Changing a minibinder against a Clostridium barstar family protein

The target was a barstar family protein from Clostridium, possibly a single domain of it. Its site combined acidic helix residues (D64, D68, D75, E109) with W71, K102 and loops around P56 and Y119. All structures and outcomes here came from computation, not measurement.

Target sequence: MKELNTISYFDIDDFEIVISQIQDMGYKVYYINGKETTTIEELFLWIKNEFPLDPPLSGNVNFDAFVDSLWGGLDNKNDEKVAIVWKYTNELIKGDKYRFEKFLKCIKEVAKTLTMEEYGINKPVILKMLLFDNGELFLS

Starting binder, 93 residues: MLKLYPDEYELDGKKKISFRLKENGKIIASTIMDEDGVVHVLGKDPKKLVEALEKRPEFREYAEVLKEVVSKYPPEEGKKEYELVVDLRELKR

The two are predicted to dock like this:
């Protein structure tokens, strides 16, 4: 697999081969199941339960707290390569594209600062996000 | 050992400043303040974060804001950690 951008988009039909490739590259994977996160409220509850957040969060929708706590959670783990894999992204996009895009901006901010020593990292962490779906809504 | 880490970023067109306080490599408190006066307080020991900010002349205004917020809004009942959002424009009404 070639070098990944921080945010990468894939056709859902390629899911199994792409996941196998990133795991072979040594990435620790955290999943978002888009069929269970069709609203931003459901997404934040998913994140509360499934993502490494430090400090822990309540699941309330709060993008700034998410940026801070995801950063802390990943910085405190041993993994140096991390991938967030989001399957069925259209389920949120079709109802709340604005906040879907805001969430992607949060991931970009965390990914940027997890590699910069001036931000007090314990060690560099490469963070990537892989999005899987299809159709015009996904690619627009 | 306590170390203070400022970070400036932009989210949704709004400029923000955050301060993270680490104790022995682990975050024990953080705050995020935006240009509209919204303040987030996270973690178990924001009073130590206030003290760390007060030691830096360039951050004393932020320390005063955080101190006021923490003094007016105790942790929720049964919780030892903050997860607080306050709009300072509404606080002054």
């Amino acid at each position: 697999m070639k070098e990944l951008n921080t945010i990468s988009y894939f056709d859902i039909d390629d899911f199994e081969i792409v996941i196998s490739q990133i795991q072979d590259m040594g990435y620790k994977v955290y999943y978002i199941n888009g069929k269970e996160t069709t609203t931003i409220e459901e997404l934040f509850l998913w994140i509360k339960n499934e993502f490494p957040l430090d400090p822990p969060l309540s699941g309330n929708v709060n993008f700034d707290a998410f940026v801070d706590s995801l950063w802390g959670g990943l910085d405190n783990k041993n993994d140096e390569k991390v991938a967030i894999v989001w399957k069925y992204t259209n389920e949120l996009i079709k109802g709340d594209k604005y906040r879907f895009e805001k969430f992607l901006k949060c991931i970009k901010e965390v990914a940027k600062t997890l590699t910069m020593e001036e931000y007090g990292i314990n060690k560099p962490v490469i963070l990537k996000m892989l999005l899987f779906d299809n159709g015009e809504l996904f690619l627009s | 050992m306590l170390k203070l880490y400022p970070d400036e970023y932009e989210l949704d067109g709004k400029k923000k400043i955050s301060f993270r306080l680490k104790e022995n490599g682990k975050i024990i408190a953080s705050t995020i303040m935006d240009e509209d006066g919204v303040v987030h307080v996270l973690g178990k020991d924001p009073k130590k974060l206030v003290e760390a900010l007060e030691k830096r002349p360039e951050f004393r205004e932020y320390a005063e804001v955080l101190k006021e917020v923490v003094s007016k809004y105790p942790p929720e009942e049964g919780k030892k950690e903050y997860e607080l959002v306050v709009d300072l424009r509404e606080l002054k009404r």

Every change was made to the binder, and each step was built on and compared with the running best.

Step 1. D7R, S18V and D87V came first. Binder D7, on strand 1, had hydrogen-bonded to target Y119 and lain near the like-charged E109; the other two had no steady contact. The predicted effect was positive, making this the running best. R7 packed against target E118 and Y119, V18 grazed D68, and V87 touched nothing steadily. Relief of charge repulsion may have helped.

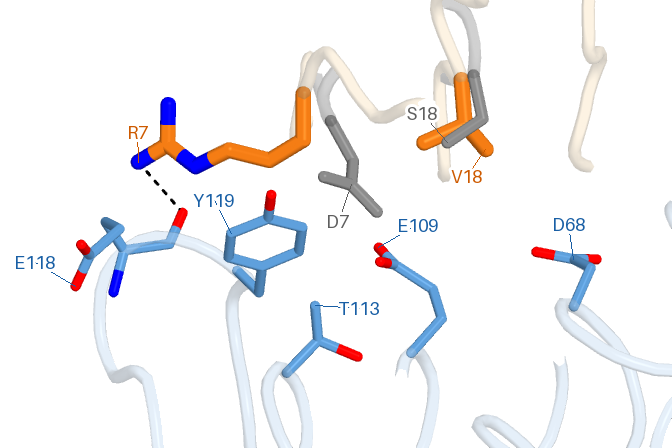
D7R and S18V near target D68, E109 and Y119, with old side chains gray, new ones orange and target residues blue. The close-ups each come from a single predicted structure, whose polar contacts are dashed; only those that persist from model to model count as bonds in the text.

Step 2. R20V, I32R, H40R and E81W were combined. Binder R20 had paired with target D68 and rested on W71, I32 had touched D64, H40 had hydrogen-bonded to N62 and D64, and E81 had touched P56. The variant ranked worse and was dropped. R32 gained a salt bridge to D68 and W81 kept P56, but V20 lost contact and R40 only met A65, losses that probably outweighed the gain.

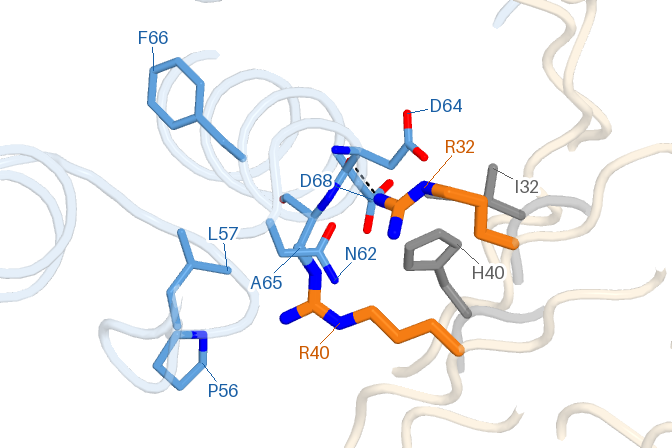
H40R and I32R near target N62, D64 and D68.

Step 3. R7D and H40N replaced the binder residues contacting target E118 and Y119, and N62 and D64, respectively. This was predicted to diminish binding and was discarded. No reliable pose emerged, though restoring an acid near E109 may have contributed.

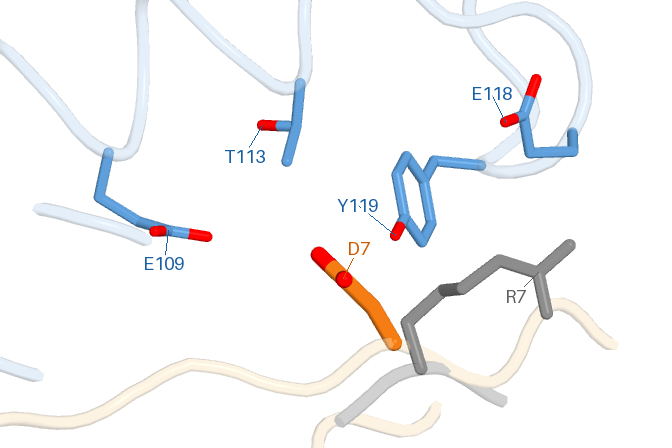
R7D near target E109, E118 and Y119.

Step 4. Y9H and E10R altered strand 1, where Y9 had hydrogen-bonded to target D64 and packed against E109, which E10 only brushed. The pair came out behind in the prediction. H9 hydrogen-bonded to E109 but left D64, while R10 stayed peripheral. Histidine was perhaps too short to span both acids.

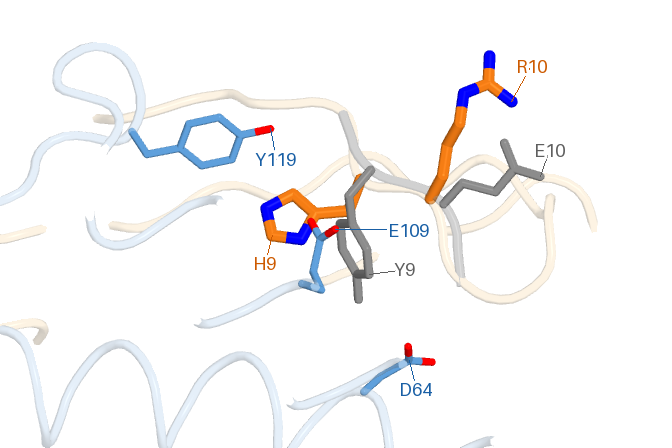
Y9H and E10R near target D64 and E109.

Step 5. L4I, Y9K and H40K changed a residue without steady contact and both binder rings bonded to target D64. The predicted effect was strongly negative. The complex could not be modelled confidently; flexible lysines may have been poor substitutes for rings, despite their complementary charge.

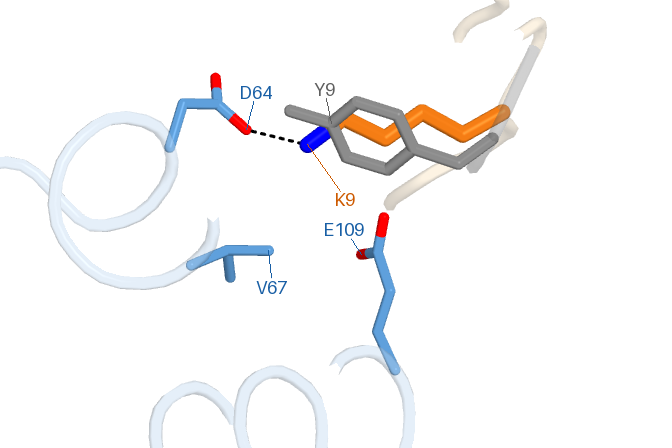
Y9K near target D64, V67 and E109.

Step 6. E8P and K16R followed. The backbone of binder E8 had hydrogen-bonded to target Y119, and K16, on strand 2, had formed a salt bridge with D64. The variant came out ahead in the prediction and became the running best. Both interactions persisted, and binder I32 gained contact with D68, although D12 lost K102. Proline may have stiffened the backbone while removing an acid.

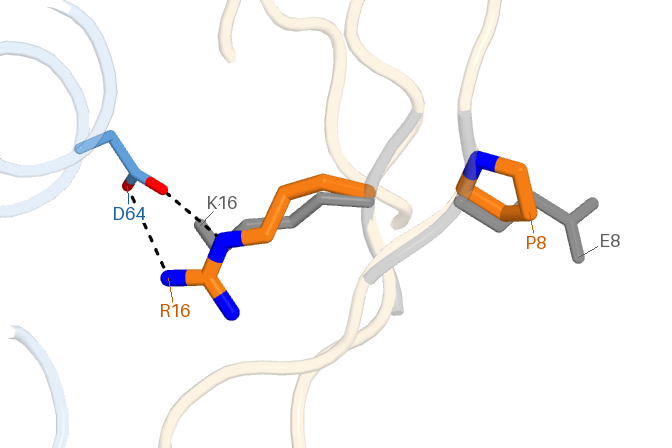
K16R and E8P, with target D64.

Step 7. P8K and L42F replaced that proline and a strand 4 leucine nestled against target L57, A65 and D68. The design was expected to be a much weaker binder. K8 lost the backbone bond to Y119, and F42 retained only A65, suggesting a poorer fit for the ring.

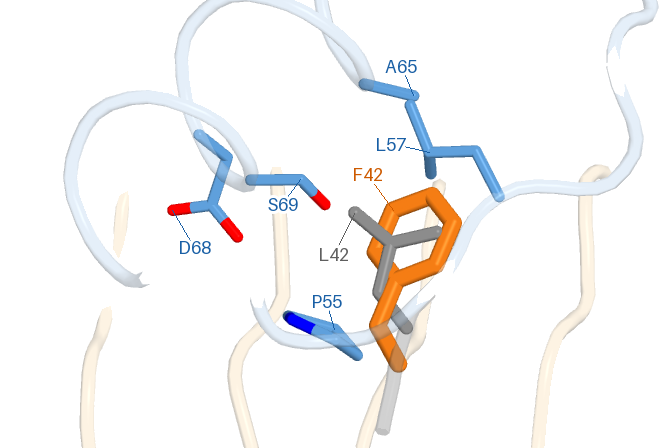
L42F near target L57, A65 and D68.

Step 8. Y9K, R20M and G25Q were tried together. Binder Y9 had bridged target D64 and E109, R20 had engaged D68 and W71, and the backbone of loop residue G25 had bonded to N122. The variant ranked far worse, with no dependable pose. Methionine could not form a salt bridge, one of several possible causes.

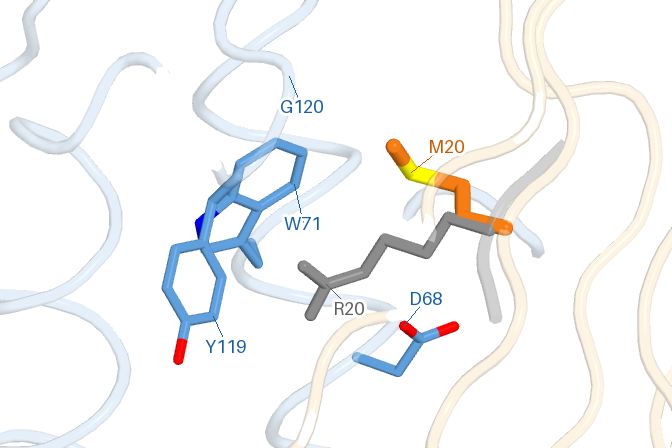
R20M near target D68 and W71.

Step 9. R7V and E83H changed the arginine against target E118 and Y119 and a loop glutamate hydrogen-bonded to S58. The predicted effect was negative. V7 kept only Y119, H83 switched to N62, and binder I32 and L42 lost contact with D68. Shortening and neutralizing position 7 plausibly suited its acidic surroundings less.

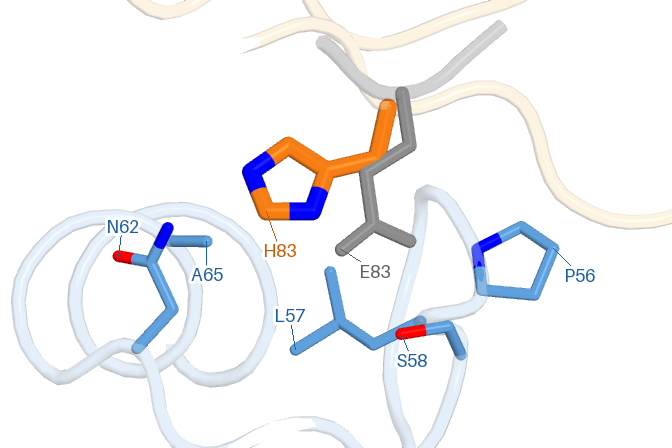
E83H near target S58 and N62.

Step 10. In L11V and G25H, the leucine had packed against target K105 and C106, and the glycine backbone had bonded to N122. These changes were predicted to diminish binding sharply. H25 kept the bond, but V11 met E109 instead, and binder D34 approached the like-charged D64. The shorter valine may have let the binder shift unfavorably.

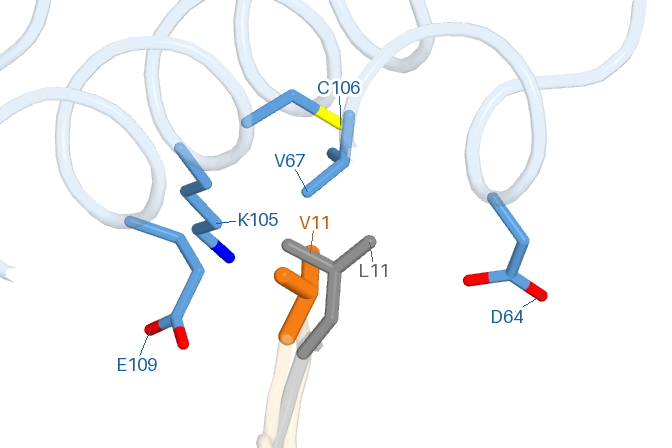
L11V near target K105, C106 and E109.

Step 11. R16Y and R20Y replaced the strand 2 arginines paired with target D64 and D68. The variant fell far behind in the prediction, and its placement was uncertain. Losing positive charge opposite both acids was a likely reason.

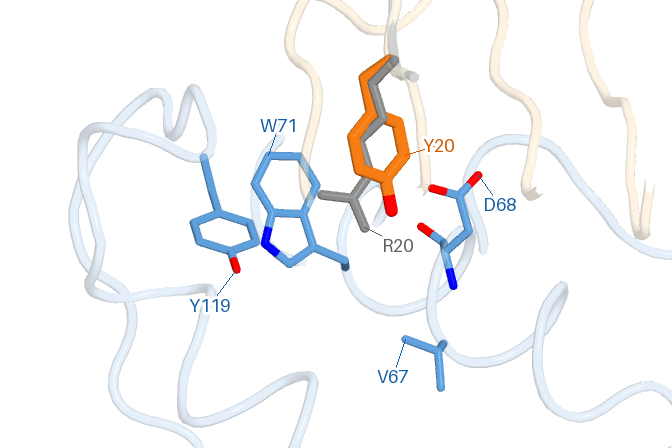
R20Y, laid onto the earlier design's pose, near target D68 and W71.

Step 12. Y9I, H40V and L42Y altered binder contacts with target D64 and E109, with N62 and D64, and with L57, A65 and D68, respectively. A much weaker binder was expected, and no trustworthy pose was found. Isoleucine and valine side chains could not hydrogen-bond, and tyrosine may have crowded the leucine's space.

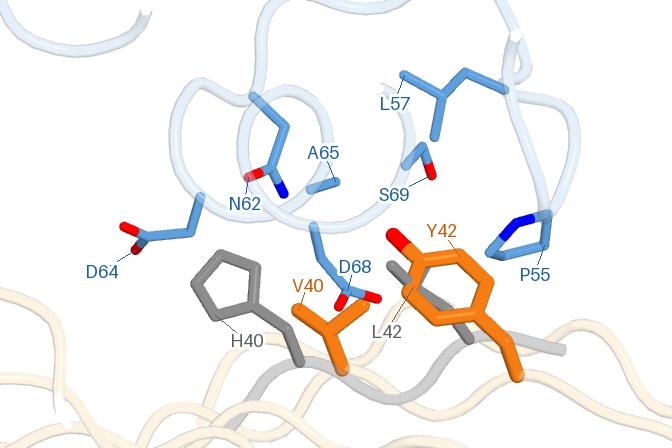
L42Y and H40V near target L57, N62, D64 and A65.

Step 13. Y5L and K26E came next. Binder Y5 had lain against target Y119 and G120, while K26 skimmed D54 and N76. The pair ranked worse. L5 kept both partners and E26 had no steady contact, so the contacts explained little; a smaller side chain or the added acid could have been responsible.

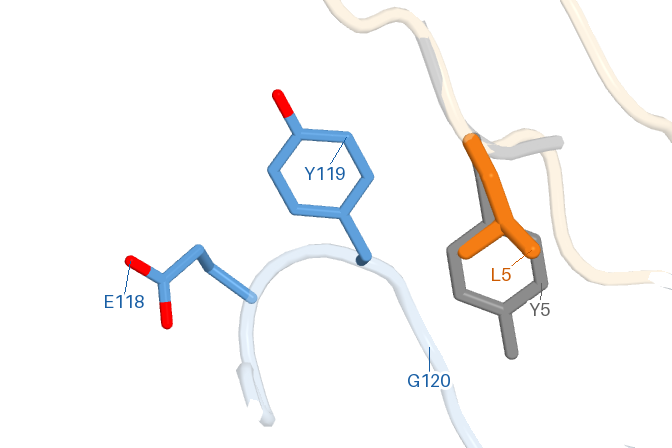
Y5L near target Y119 and G120.

Step 14. E10G, I27P, L42V and E83N changed residues that had, respectively, brushed target E109, rested on W71, packed around A65 and bonded to S58. The predicted effect was heavily negative, leaving no credible pose. Glycine and proline often destabilize strands, and may have done so here.

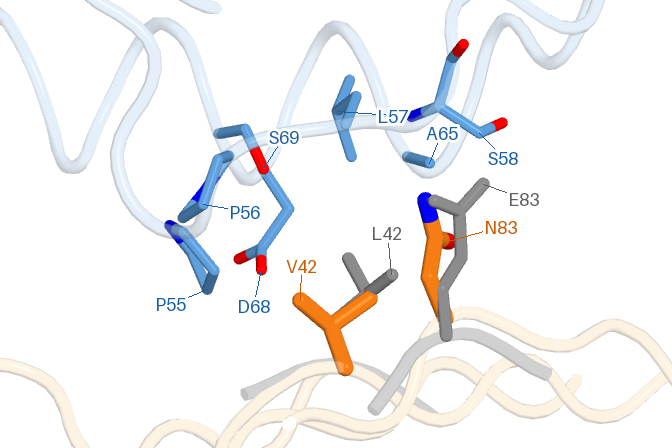
L42V and E83N, laid onto the earlier design's pose, near target L57, S58 and A65.

Step 15. R20K and K44R swapped basic residues. Binder R20 had engaged target D68 and W71, while K44, in a loop, had no steady partner. This was predicted to boost binding and became the running best. K20 preserved both interactions, R44 remained free, and binder R7 gained contact with T113. Lysine evidently supplied the needed charge and reach, but the source of the gain was unclear.

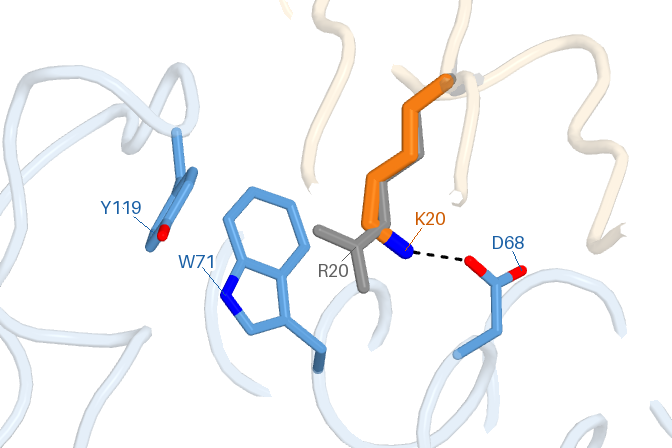
R20K near target D68 and W71.

Step 16. Y5E and S30D introduced acids where the binder had packed against target Y119 and G120 and hydrogen-bonded to D68. The variant ranked far worse. E5 lost contact, and D30 touched P55 while sitting near D68. Lost aromatic packing and charge repulsion probably both counted.

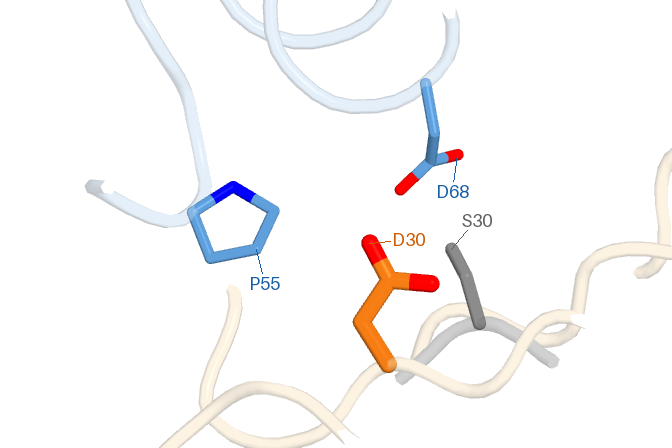
S30D near target P55 and D68.

Step 17. L2V, S30Q, E83G and L84Y were combined. Binder S30 had bonded to target D68, E83 had engaged L57 and S58, and neither leucine had steady contact. The design was expected to be a stronger binder and was kept. Q30 both bonded to and packed against D68, the other three made no steady contact, and binder L11 moved to F63 and K102. Glutamine's longer neutral side chain may have helped, though no change was tested alone.

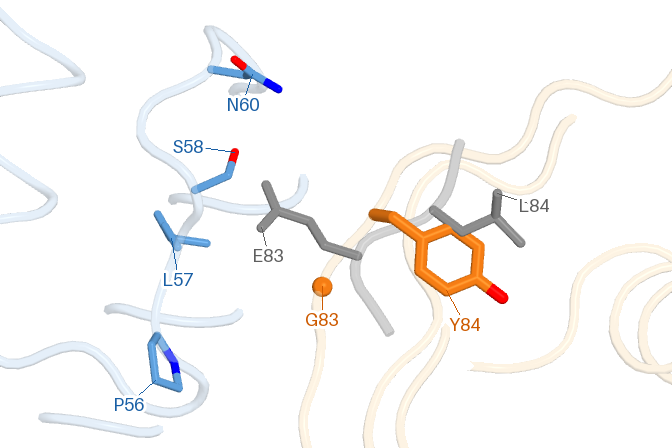
E83G and L84Y near target P56, L57 and S58.

The overall best carried the changes from steps 1, 6, 15 and 17, and came out far ahead of the start in the prediction, with a confidently modelled interface.

Final binder: MVKLYPRPYELDGKKRIVFKLKENGKIIAQTIMDEDGVVHVLGRDPKKLVEALEKRPEFREYAEVLKEVVSKYPPEEGKKEYGYVVVLRELKR

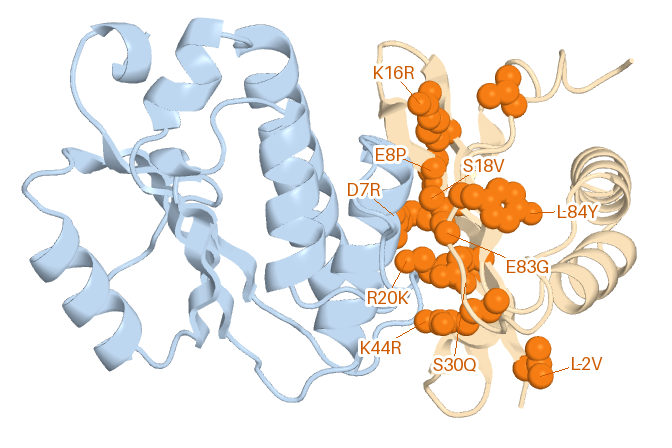
The final complex, with the target pale blue, the binder pale orange and changed side chains as orange spheres.

For this target, the predictions favored basic binder residues facing its acids: R7 at E109, R16 at D64, K20 at D68, K22 at D75 and, in the final model, R44 at D54. They also favored neutral hydrogen-bonding side chains, with Y9 at target D64 and Q30 at D68. Packing came from binder Y5 against Y119, L11 against F63 and K102, I27 against W71, and I32 and H40 against D64. An acid belonged opposite a base, as with binder D12 at target K102, while the E83 contacts proved dispensable.

The predictions argued against acids at binder positions 5, 7 and 30, uncharged residues at 20, and replacing Y9, H40 or L42, although L42 made no steady contact in the final model. Because changes always came in groups, these preferences remained inferences.